The target was a bacterial periplasmic binding protein.

Target sequence: MSSLPCRLSDAAASAAAATLLALGGPASAAGVELVDDTGRKLALAAPAQRIVSLAPHVTEMLFAAGAGERVVGAVDYSDYPEAAQRIARVGGYTRIDLEAVAALRPDLVIGWQSGNREGDLARLQALGIPVYLSEPRNLEDVARNLERLGQLAGSEPAAQAAASAFRARREHLAATYSARDKVRVFYQIWDRPLMTVNDHHLIADVIRLCGGANVFGEVAHLTPTIGVEAVLAANPEVIVASGMGEARPEWLDQWSRWPQLEAARRDNLFFIPPELIQRHTPRILDGAARLCGQVETARKRRGGASAALTPPAAPAPARAD

Starting minibinder: NIVDYFLKKLYLLLPELDEKSVNQFRKEVEESSGEISDEEKKEVLKALDEMEERFKEQRKKKK

Here is the predicted structure of the unmutated complex.
């Protein structure tokens, strides 16, 4: 009978042992189970500590989700935020340096379904490295991806704060602009070939947020090549160009060669830097705020400067050319 | 540096291109003069080659 040895010091030792088991560290964070953007299930034994990012926007998202210090490898052009510039490179997202990835001993790789080569992703999986595939398609997907990255990295408070801030800012823009009078927008993402976006593109989601209507929304391809004649026939009220960098591109002002275009006639030729609108990251709402302001300028010019300066009978023919 | 912005912008577009647009883009790059150095053109064409390989893989999967 028994258990005399357990009464004094064993109670204290048992409390220590129970503390270890009961407090098993973040036992609730020990397993991470979720579904990636392709519908594939992913399970981690613990939140990731050594993450390789396979796309520039994924790197930016990981930092925004509070996981930046856990990113041990990134692809070329992973340049935002500034801290990302010091991360070891693992090739380009169109061709991954798989040996460099393996040498970093990641416990998680975040890939980009449409951007990365399927063969590269399959080889990483064959090495037994967990791969989460990201594919944001709309503004809500950006917020959802922040939350998922926070779960994967164990940075949930920071990720949830970032996702909540993103949703709140999106809702503020929608409340301000989305029900305003529709403005017909042509978004130019490239000059030669002349390229735009259809209504399935993330940029079209931004156009809708601002109370715009994409004049090429129903074209079948996501980023179609179009002719100048199609733009002239559509006669958009606003032309927005992404440019090639931080500067307004020269080719945007070339639309002034057609003074019969409403956008040219009313001086509604606007520029947004591509990093603010063509990346699937929280910065897209900076681009959205600019676009909404530009669309609002066009609304004001309907009733103001252009109306006061309504040109004499347009030189263009009465029927379409 | 204008080259860095060009390539960075191009890499933003590549996953969104279809085969028709990639062919059109390649044609415009191959025919360009003065805007893109020979070294820059080679890098752009290499990126387009990688994208064309993805389309070839997609065609094989349809069989």
């Amino acid at each position: 009978m028994s258990s005399l040895p357990c009464r004094l010091s064993d109670a204290a030792a048992s409390a220590a042992a129970a503390t270890l088991l009961a407090l098993g560290g973040p036992a609730s964070a020990a397993g991470v189970e979720l579904v990636d953007d392709t519908g594939r299930k992913l399970a981690l034994a613990a939140p990731a500590q050594r993450i390789v990012s396979l796309a520039p926007h994924v790197t930016e998202m990981l930092f925004a989700a509070g996981a930046g210090e856990r990113v041990v490898g990134a692809v070329d052009y992973s340049d935002y935020p500034e801290a990302a510039q010091r991360i070891a490179r693992v090739g380009g997202y169109t061709r991954i340096d798989l040996e460099a990835v393996a040498a970093l001993r990641p416990d998680l790789v975040i890939g980009w379904q449409s951007g990365n080569r399927e063969g590269d992703l399959a080889r990483l999986q064959a090495l037994g490295i967990p791969v989460y595939l990201s594919e944001p398609r709309n503004l809500e997907d950006v917020a959802r991806n922040l939350e998922r990255l926070g779960q994967l990295a164990g940075s949930e408070p920071a990720a949830q704060a970032a996702a909540s801030a993103f949703r709140a800012r999106r809702e503020h823009l929608a409340a301000t602009y989305s029900a305003r009078d529709k403005v017909r927008v042509f978004y130019q993402i490239w000059d030669r070939p002349l390229m735009t976006v259809n209504d399935h593109h993330l940029i079209a989601d931004v156009i809708r947020l601002c109370g715009g209507a994409n004049v090429f929304g129903e074209v079948a391809h996501l980023t179609p090549t179009i002719g100048v004649e199609a733009v002239l026939a559509a006669n958009p009220e606003v032309i927005v160009a992404s440019g090639m960098g931080e500067a307004r591109p020269e080719w945007l002002d070339q639309w002034s060669r057609w003074p019969q275009l409403e956008a040219a006639r009313r001086d509604n030729l606007f520029f947004i830097p591509p990093e603010l609108i063509q990346r699937h990251t929280p910065r897209i709402l900076d681009g959205a705020a600019r676009l909404c302001g530009q669309v609002e300028t066009a609304r004001k010019r309907r009733g103001g400067a252009s109306a006061a300066l309504t040109p004499p009978a347009a030189p263009a023919p009465a029927r379409a050319d | 540096n204008i080259v860095d912005y060009f390539l960075k912008k191009l890499y933003l577009l590549l996953p969104e291109l279809d085969e028709k647009s990639v062919n059109q883009f390649r044609k415009e790059v191959e025919e360009s003069s003065g805007e893109i150095s020979d070294e820059e053109k080679k890098e752009v064409l290499k990126a387009l080659d990688e994208m064309e390989e993805r389309f070839k893989e997609q065609r094989k999967k349809k069989k």

Every structure and outcome here was computed by a model, and none was measured.

Round 1 put tyrosine in place of the binder's Phe6 and phenylalanine in place of Lys9. Both old residues had touched the target's Trp190 and Met244, and the lysine had also reached Pro274 and Gln278 and hydrogen-bonded to the backbone of Ile189 and Gly243. Predicted affinity was higher, and both substitutions were kept. Tyr6 stayed against target Trp190, while Phe9 lay on Trp190 and Met195. An aromatic ring probably suited this nonpolar patch better than a charged lysine, though the two effects could not be separated.

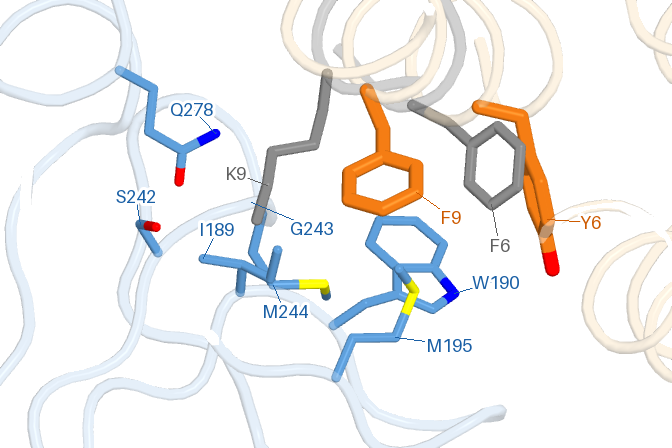
Phenylalanine in place of Lys9 and tyrosine in place of Phe6, with old side chains gray, new ones orange, and target residues including Trp190 and Met195 blue. Throughout, dashed lines are the polar contacts of just the one model drawn; the text follows the consensus of the predictions, so the two can differ.

Round 2 tried leucine in place of binder Tyr5, which had rested on the target's Trp190 and Met244. The substitution was predicted to be tolerated but brought no gain, so tyrosine stayed. Leu5 touched only Met244, suggesting that this position did not need to reach Trp190.

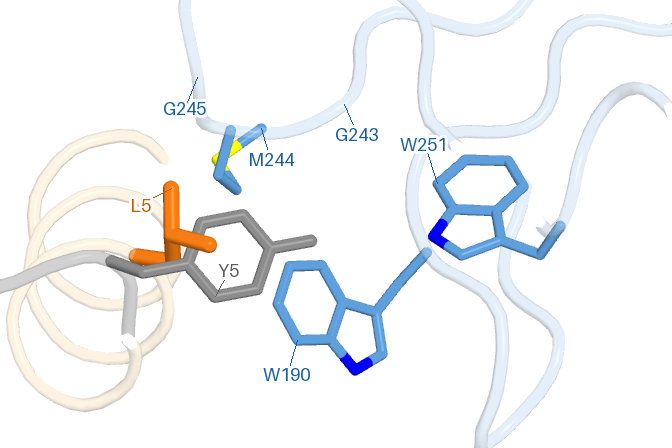
Leucine in place of Tyr5, with target Trp190 and Met244.

In round 3 the binder received leucine in place of Phe9, which had lain on target Trp190 and Met195, and lysine in place of Glu50, which had hydrogen-bonded to target Thr94. The pair was expected to hurt badly and was dropped. The model could no longer place the binder reliably. Loss of the ring was one plausible cause, and the reversed charge another.

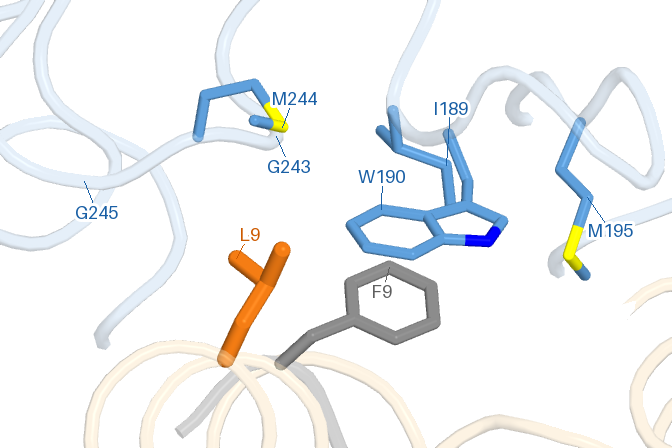
Leucine in place of Phe9, with target Ile189, Trp190 and Met195.

Round 4 combined alanine in place of binder Phe9, the ring on target Trp190 and Met195, with leucine in place of Tyr11. That tyrosine had touched target Tyr77 and Tyr93, with its backbone hydrogen-bonded to the latter. By the model, this variant was far less likely to bind, and it was discarded. No dependable complex emerged, perhaps because removing both rings cost too much contact surface.

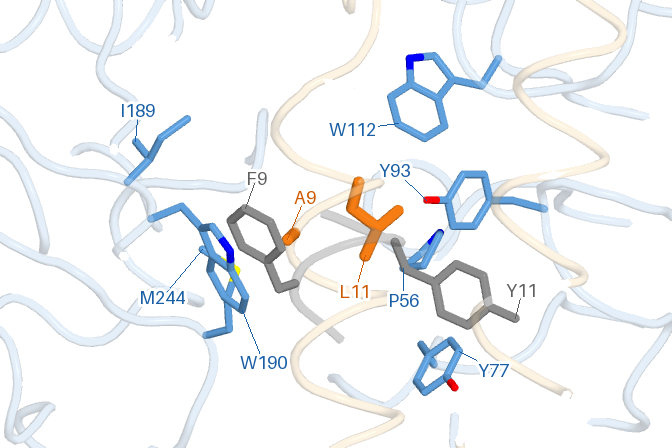
Leucine in place of Tyr11 and alanine in place of Phe9, with target Tyr77, Tyr93 and Trp190.

Round 5 brought lysine in place of binder Glu28, which had sat against target Arg192 and Pro193, and glycine in place of Glu50, the partner of target Thr94. Predicted affinity was lower, so both glutamates remained. Lys28 kept the same neighbours, while Gly50 only grazed target Thr94 and Arg117. A positive charge beside Arg192 was probably unfavorable, and glycine both gave up a hydrogen bond and may have loosened the binder's third helix.

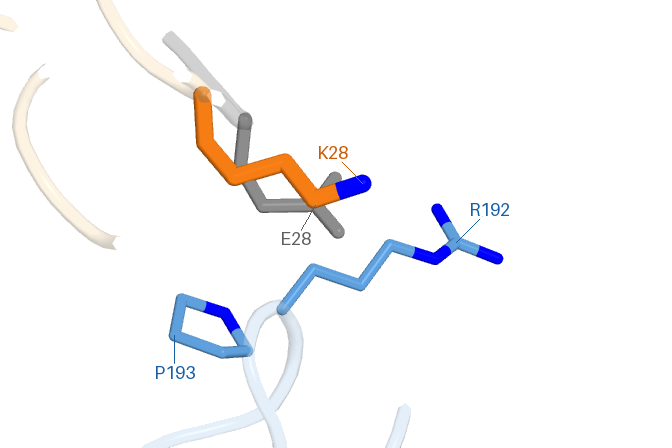
Lysine in place of Glu28, with target Arg192 and Pro193.

Round 6 put tyrosine in place of binder Leu10, whose backbone had hydrogen-bonded to target Tyr93, and methionine in place of Leu14, which had touched target Tyr93 and Thr94. These substitutions were predicted to be very damaging and were not kept. The binder's position became uncertain, leaving no contacts to explain the result, although the bulkier tyrosine might have crowded the first helix.

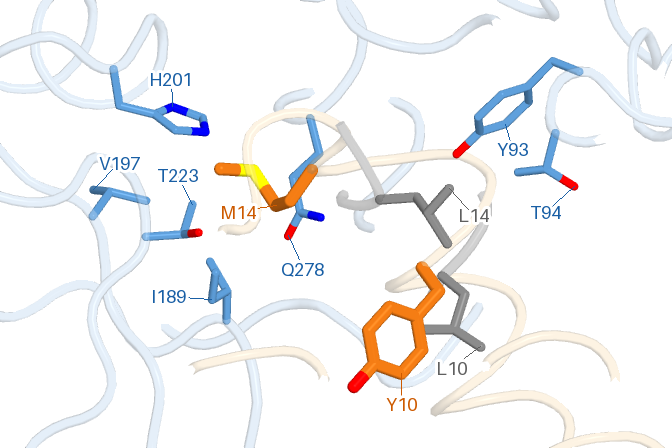
Methionine in place of Leu14 and tyrosine in place of Leu10, overlaid on the earlier design's pose, with target Tyr93 and Thr94.

Round 7 tested isoleucine in place of binder Tyr11, the ring against target Tyr77 and Tyr93, with asparagine in place of Glu50, which had bonded to target Thr94. The combination was expected to hurt and was set aside. Ile11 still met both tyrosines and added target Pro56, while Asn50 touched Thr94 and hydrogen-bonded to target Arg95. These contacts offered no clear reason for the decline.

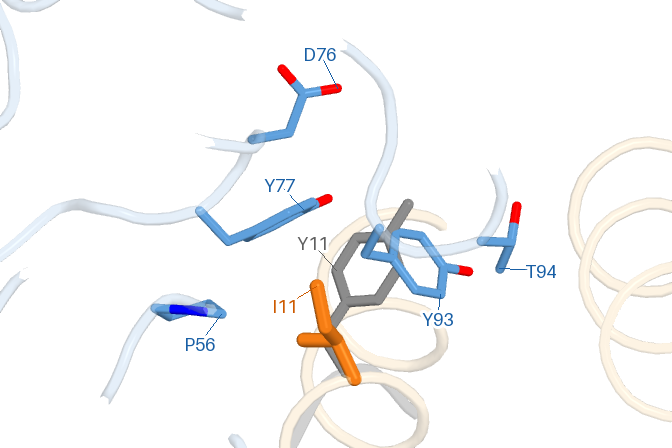
Isoleucine in place of Tyr11, with target Pro56, Tyr77 and Tyr93.

In round 8 the binder took lysine in place of Glu16 and glutamine in place of Asp18. Glu16 had hydrogen-bonded to target His201, touched Leu222 and bonded through its backbone to Thr223, while Asp18 had hydrogen-bonded to target His221. Predicted affinity was much lower, and neither substitution was retained. The model found no convincing arrangement of the two chains. Acidic side chains may have suited these histidines, which can donate hydrogen bonds and sometimes carry a positive charge.

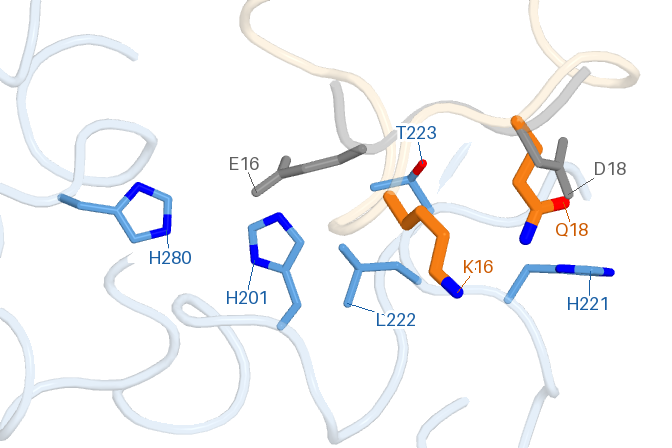
Lysine in place of Glu16 and glutamine in place of Asp18, overlaid on the earlier design's pose, with target His201 and His221.

Round 9 introduced phenylalanine in place of binder Leu13, which had touched target Ile189, and lysine in place of Gln58, which had no consistent partner on the target. The pair was predicted to be advantageous and became part of the best design so far. Phe13 kept Ile189 and also reached target Thr223 and Gln278, whereas Lys58 made no lasting contact. The larger ring may have filled spare room, but it was not tested alone.

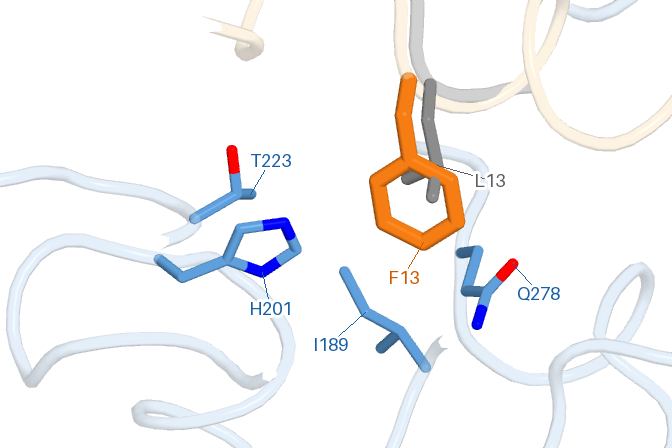
Phenylalanine in place of Leu13, with target Ile189, Thr223 and Gln278.

Round 10 paired lysine in place of binder Glu16, the partner of target His201, with glutamate in place of Lys61, which had formed a salt bridge with target Glu118. The model made binding far less likely, and the variant was dropped. Lys16 left His201 for a hydrogen bond to target Ser114 and a salt bridge with Glu135, while Glu61 sat near the like charge of Glu118. The new pairings apparently could not offset the lost ones and the likely repulsion.

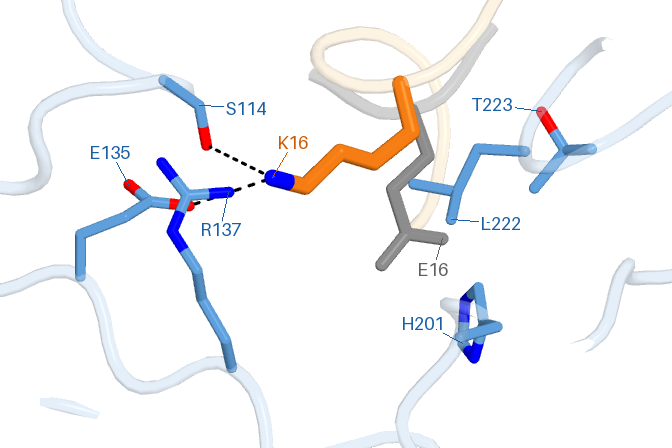
Lysine in place of Glu16, with target Ser114, Glu135 and His201.

Round 11 put phenylalanine in place of binder Tyr5, which had touched target Trp190 and Met244, and valine in place of Glu16, which had engaged target His201, Leu222 and Thr223. Predicted affinity fell, so neither was adopted. Phe5 lay on target Met244 and Gly245. Val16 remained against Leu222 and Thr223 but had no polar group for His201. Since position 5 had tolerated leucine, the missing hydrogen bond seemed the likelier cause.

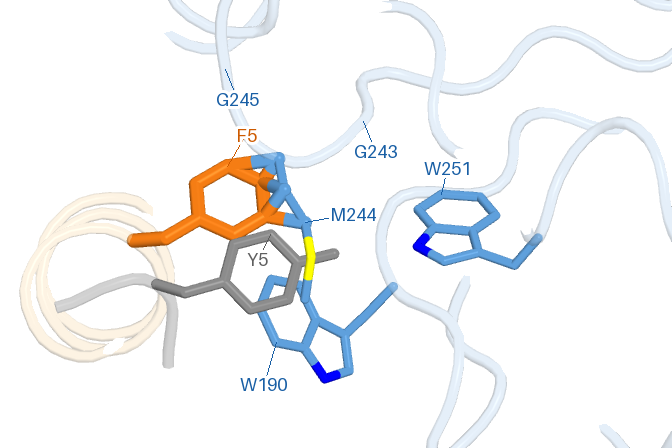
Phenylalanine in place of Tyr5, with target Trp190, Met244 and Gly245.

Round 12 tried asparagine in place of binder Phe9, by then touching target Ile189, Trp190 and Met195, and tyrosine in place of Leu10, which only brushed target Tyr93. This was expected to hurt severely and was rejected. No trustworthy placement was found. A small polar amide probably matched the nonpolar patch poorly, although Tyr10 had also featured in an earlier steep loss.

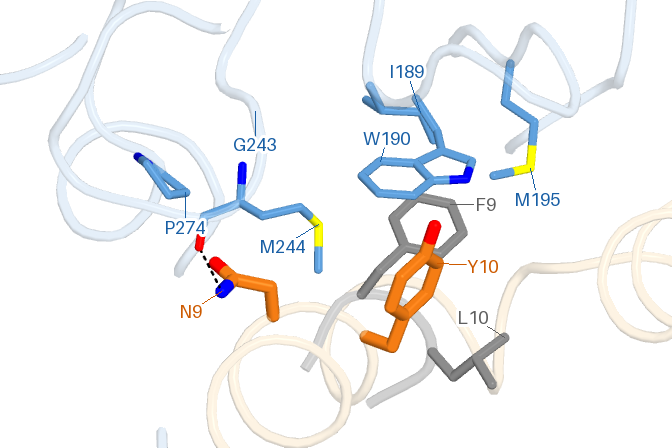
Asparagine in place of Phe9 and tyrosine in place of Leu10, with target Ile189, Trp190 and Met195.

Round 13 gave the binder leucine in place of Tyr6, a neighbour of target Trp190, and glycine in place of Glu28, which had lain on target Arg192 and Pro193. The substitutions were predicted to be highly damaging and were left behind. Leu6 still touched Trp190, but Gly28 lost steady contact with the target, and binder Phe9 came away from target Met195. Glycine may have removed support from this patch and weakened the second helix; losing the ring at position 6 could also have mattered.

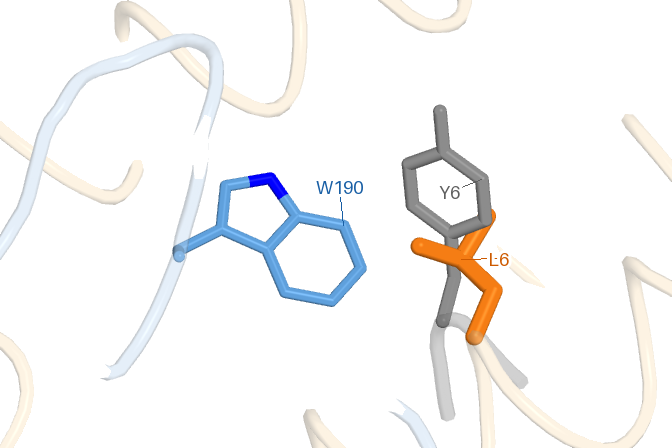
Leucine in place of Tyr6, with target Trp190.

Round 14 made a single substitution, tyrosine in place of binder Leu14, which had rested on target Tyr93 and Thr94. Predicted affinity dropped sharply, and leucine stayed. The binder shifted, Tyr14 met target Thr223 instead, and binder Arg54 lost its hydrogen bond to the backbone of target Gly115. The ring was probably too large for the space that leucine had occupied.

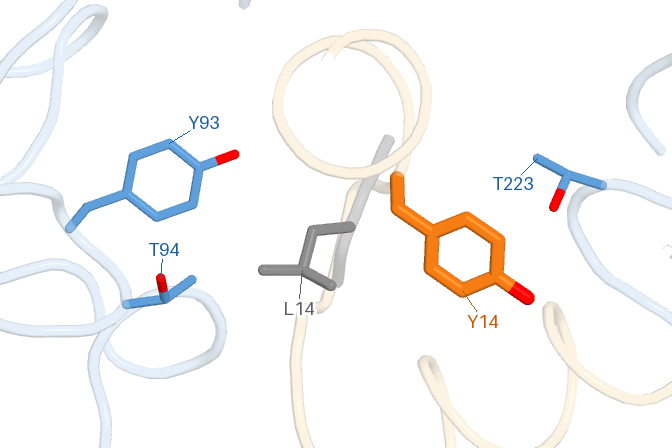
Tyrosine in place of Leu14, with target Tyr93, Thr94 and Thr223.

Round 15 put leucine in place of binder Phe13, which had touched target Ile189, Thr223 and Gln278, and serine in place of Asp18, which had leaned on target His221. By the model, binding was about equally likely, so the best design so far stood. Leu13 kept only Ile189, and Ser18 hardly reached His221. Neither old side chain appeared essential, which cautioned against crediting Phe13 alone for round 9.

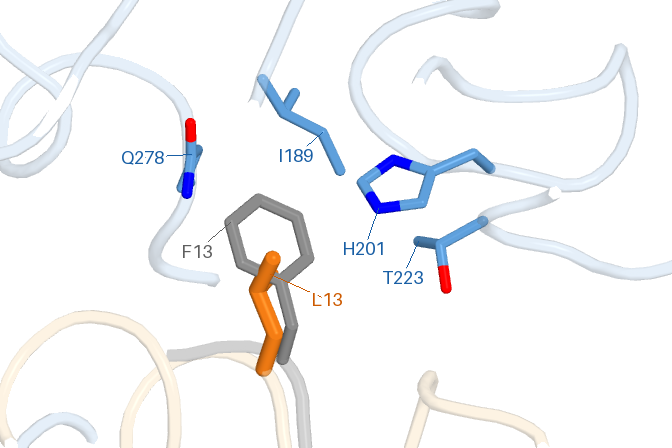
Leucine in place of Phe13, with target Ile189, Thr223 and Gln278.

Round 16 tested phenylalanine in place of binder Arg54, which had hydrogen-bonded to the backbone of target Gly115. The substitution was expected to help and was carried forward. Phe54 settled against target Thr94, Asn116 and Arg117. The binder's Phe55, Leu12 and Leu17 gained contact with target Tyr93, Gln278 and Met195, respectively, while its Leu14 left Tyr93 and Thr94. Broad packing probably outweighed the lost hydrogen bond, and removing a positive charge near Arg117 may have contributed.

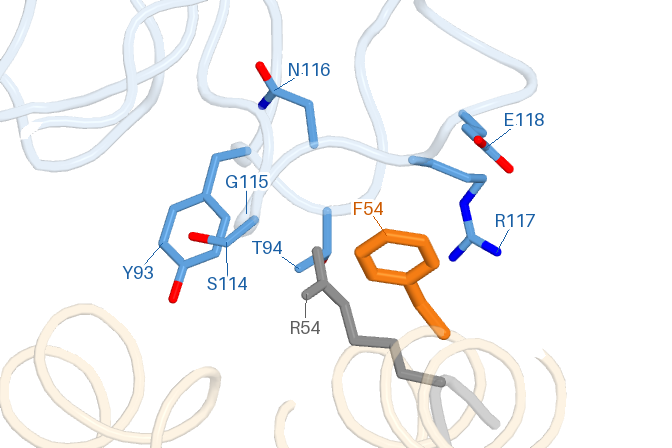
Phenylalanine in place of Arg54, with target Thr94, Gly115, Asn116 and Arg117.

Round 17 brought aspartate in place of binder Tyr11, which had lain on target Tyr77 and Tyr93, and glutamine in place of Ser21, which had hydrogen-bonded to the backbone of target Thr225. The pair was predicted to be tolerated, without benefit, and was not kept. Asp11 retained its backbone bond to Tyr93 and formed a salt bridge with target Arg279. Gln21 hydrogen-bonded to target His221, Thr225 and the backbone of Thr223. These polar contacts may have balanced the lost ring packing.

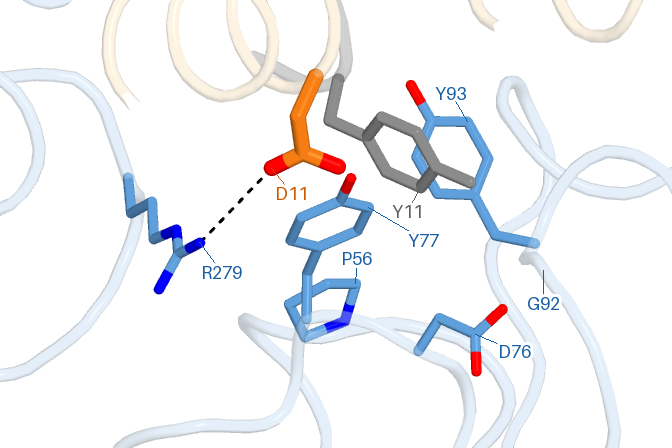
Aspartate in place of Tyr11, with target Tyr77, Tyr93 and Arg279.

The best design overall came from round 16 and differed from the start by Tyr6, Phe9, Phe13, Phe54 and Lys58. Its predicted affinity was far higher than the starting design's, and its interface was modelled with confidence. In this complex, Lys58 hydrogen-bonded to the backbone of target Gln113 and Ser114.

Final sequence: NIVDYYLKFLYLFLPELDEKSVNQFRKEVEESSGEISDEEKKEVLKALDEMEEFFKEKRKKKK

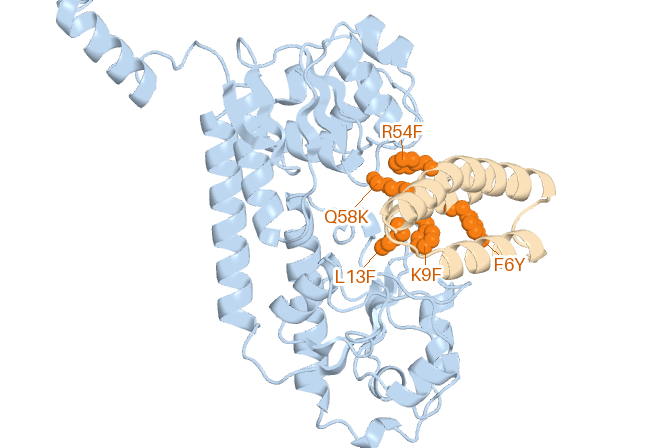
The whole final complex, with the target pale blue, the binder pale orange and side chains that differ from the start as orange spheres.

Taken together, the predictions favored a binder that covered the target's Ile189, Trp190 and Met195 with large nonpolar or aromatic side chains. The binder's Phe9 lay on all three, supported by Tyr6, Leu17, Phe25 and phenylalanine or leucine at position 13. Every replacement of Phe9 came with a large predicted loss, though always alongside another substitution. Near target Tyr93, Thr94 and Arg117, the model favored phenylalanine at binder position 54, the only gain traced to a single substitution, with Phe55 packed beside it.

Around these patches, the predictions favored glutamate at binder position 16, facing target His201, and at position 28, facing target Arg192, again on the evidence of paired substitutions. Binder positions 5, 18 and 21 allowed some variation, and position 11 gave up its ring without predicted cost when new polar contacts formed. The changes to avoid, by the model, were tyrosine at binder position 14 and possibly 10, smaller side chains at position 9, glycine at the helical positions 28 and 50, and charges set beside like charges on the target.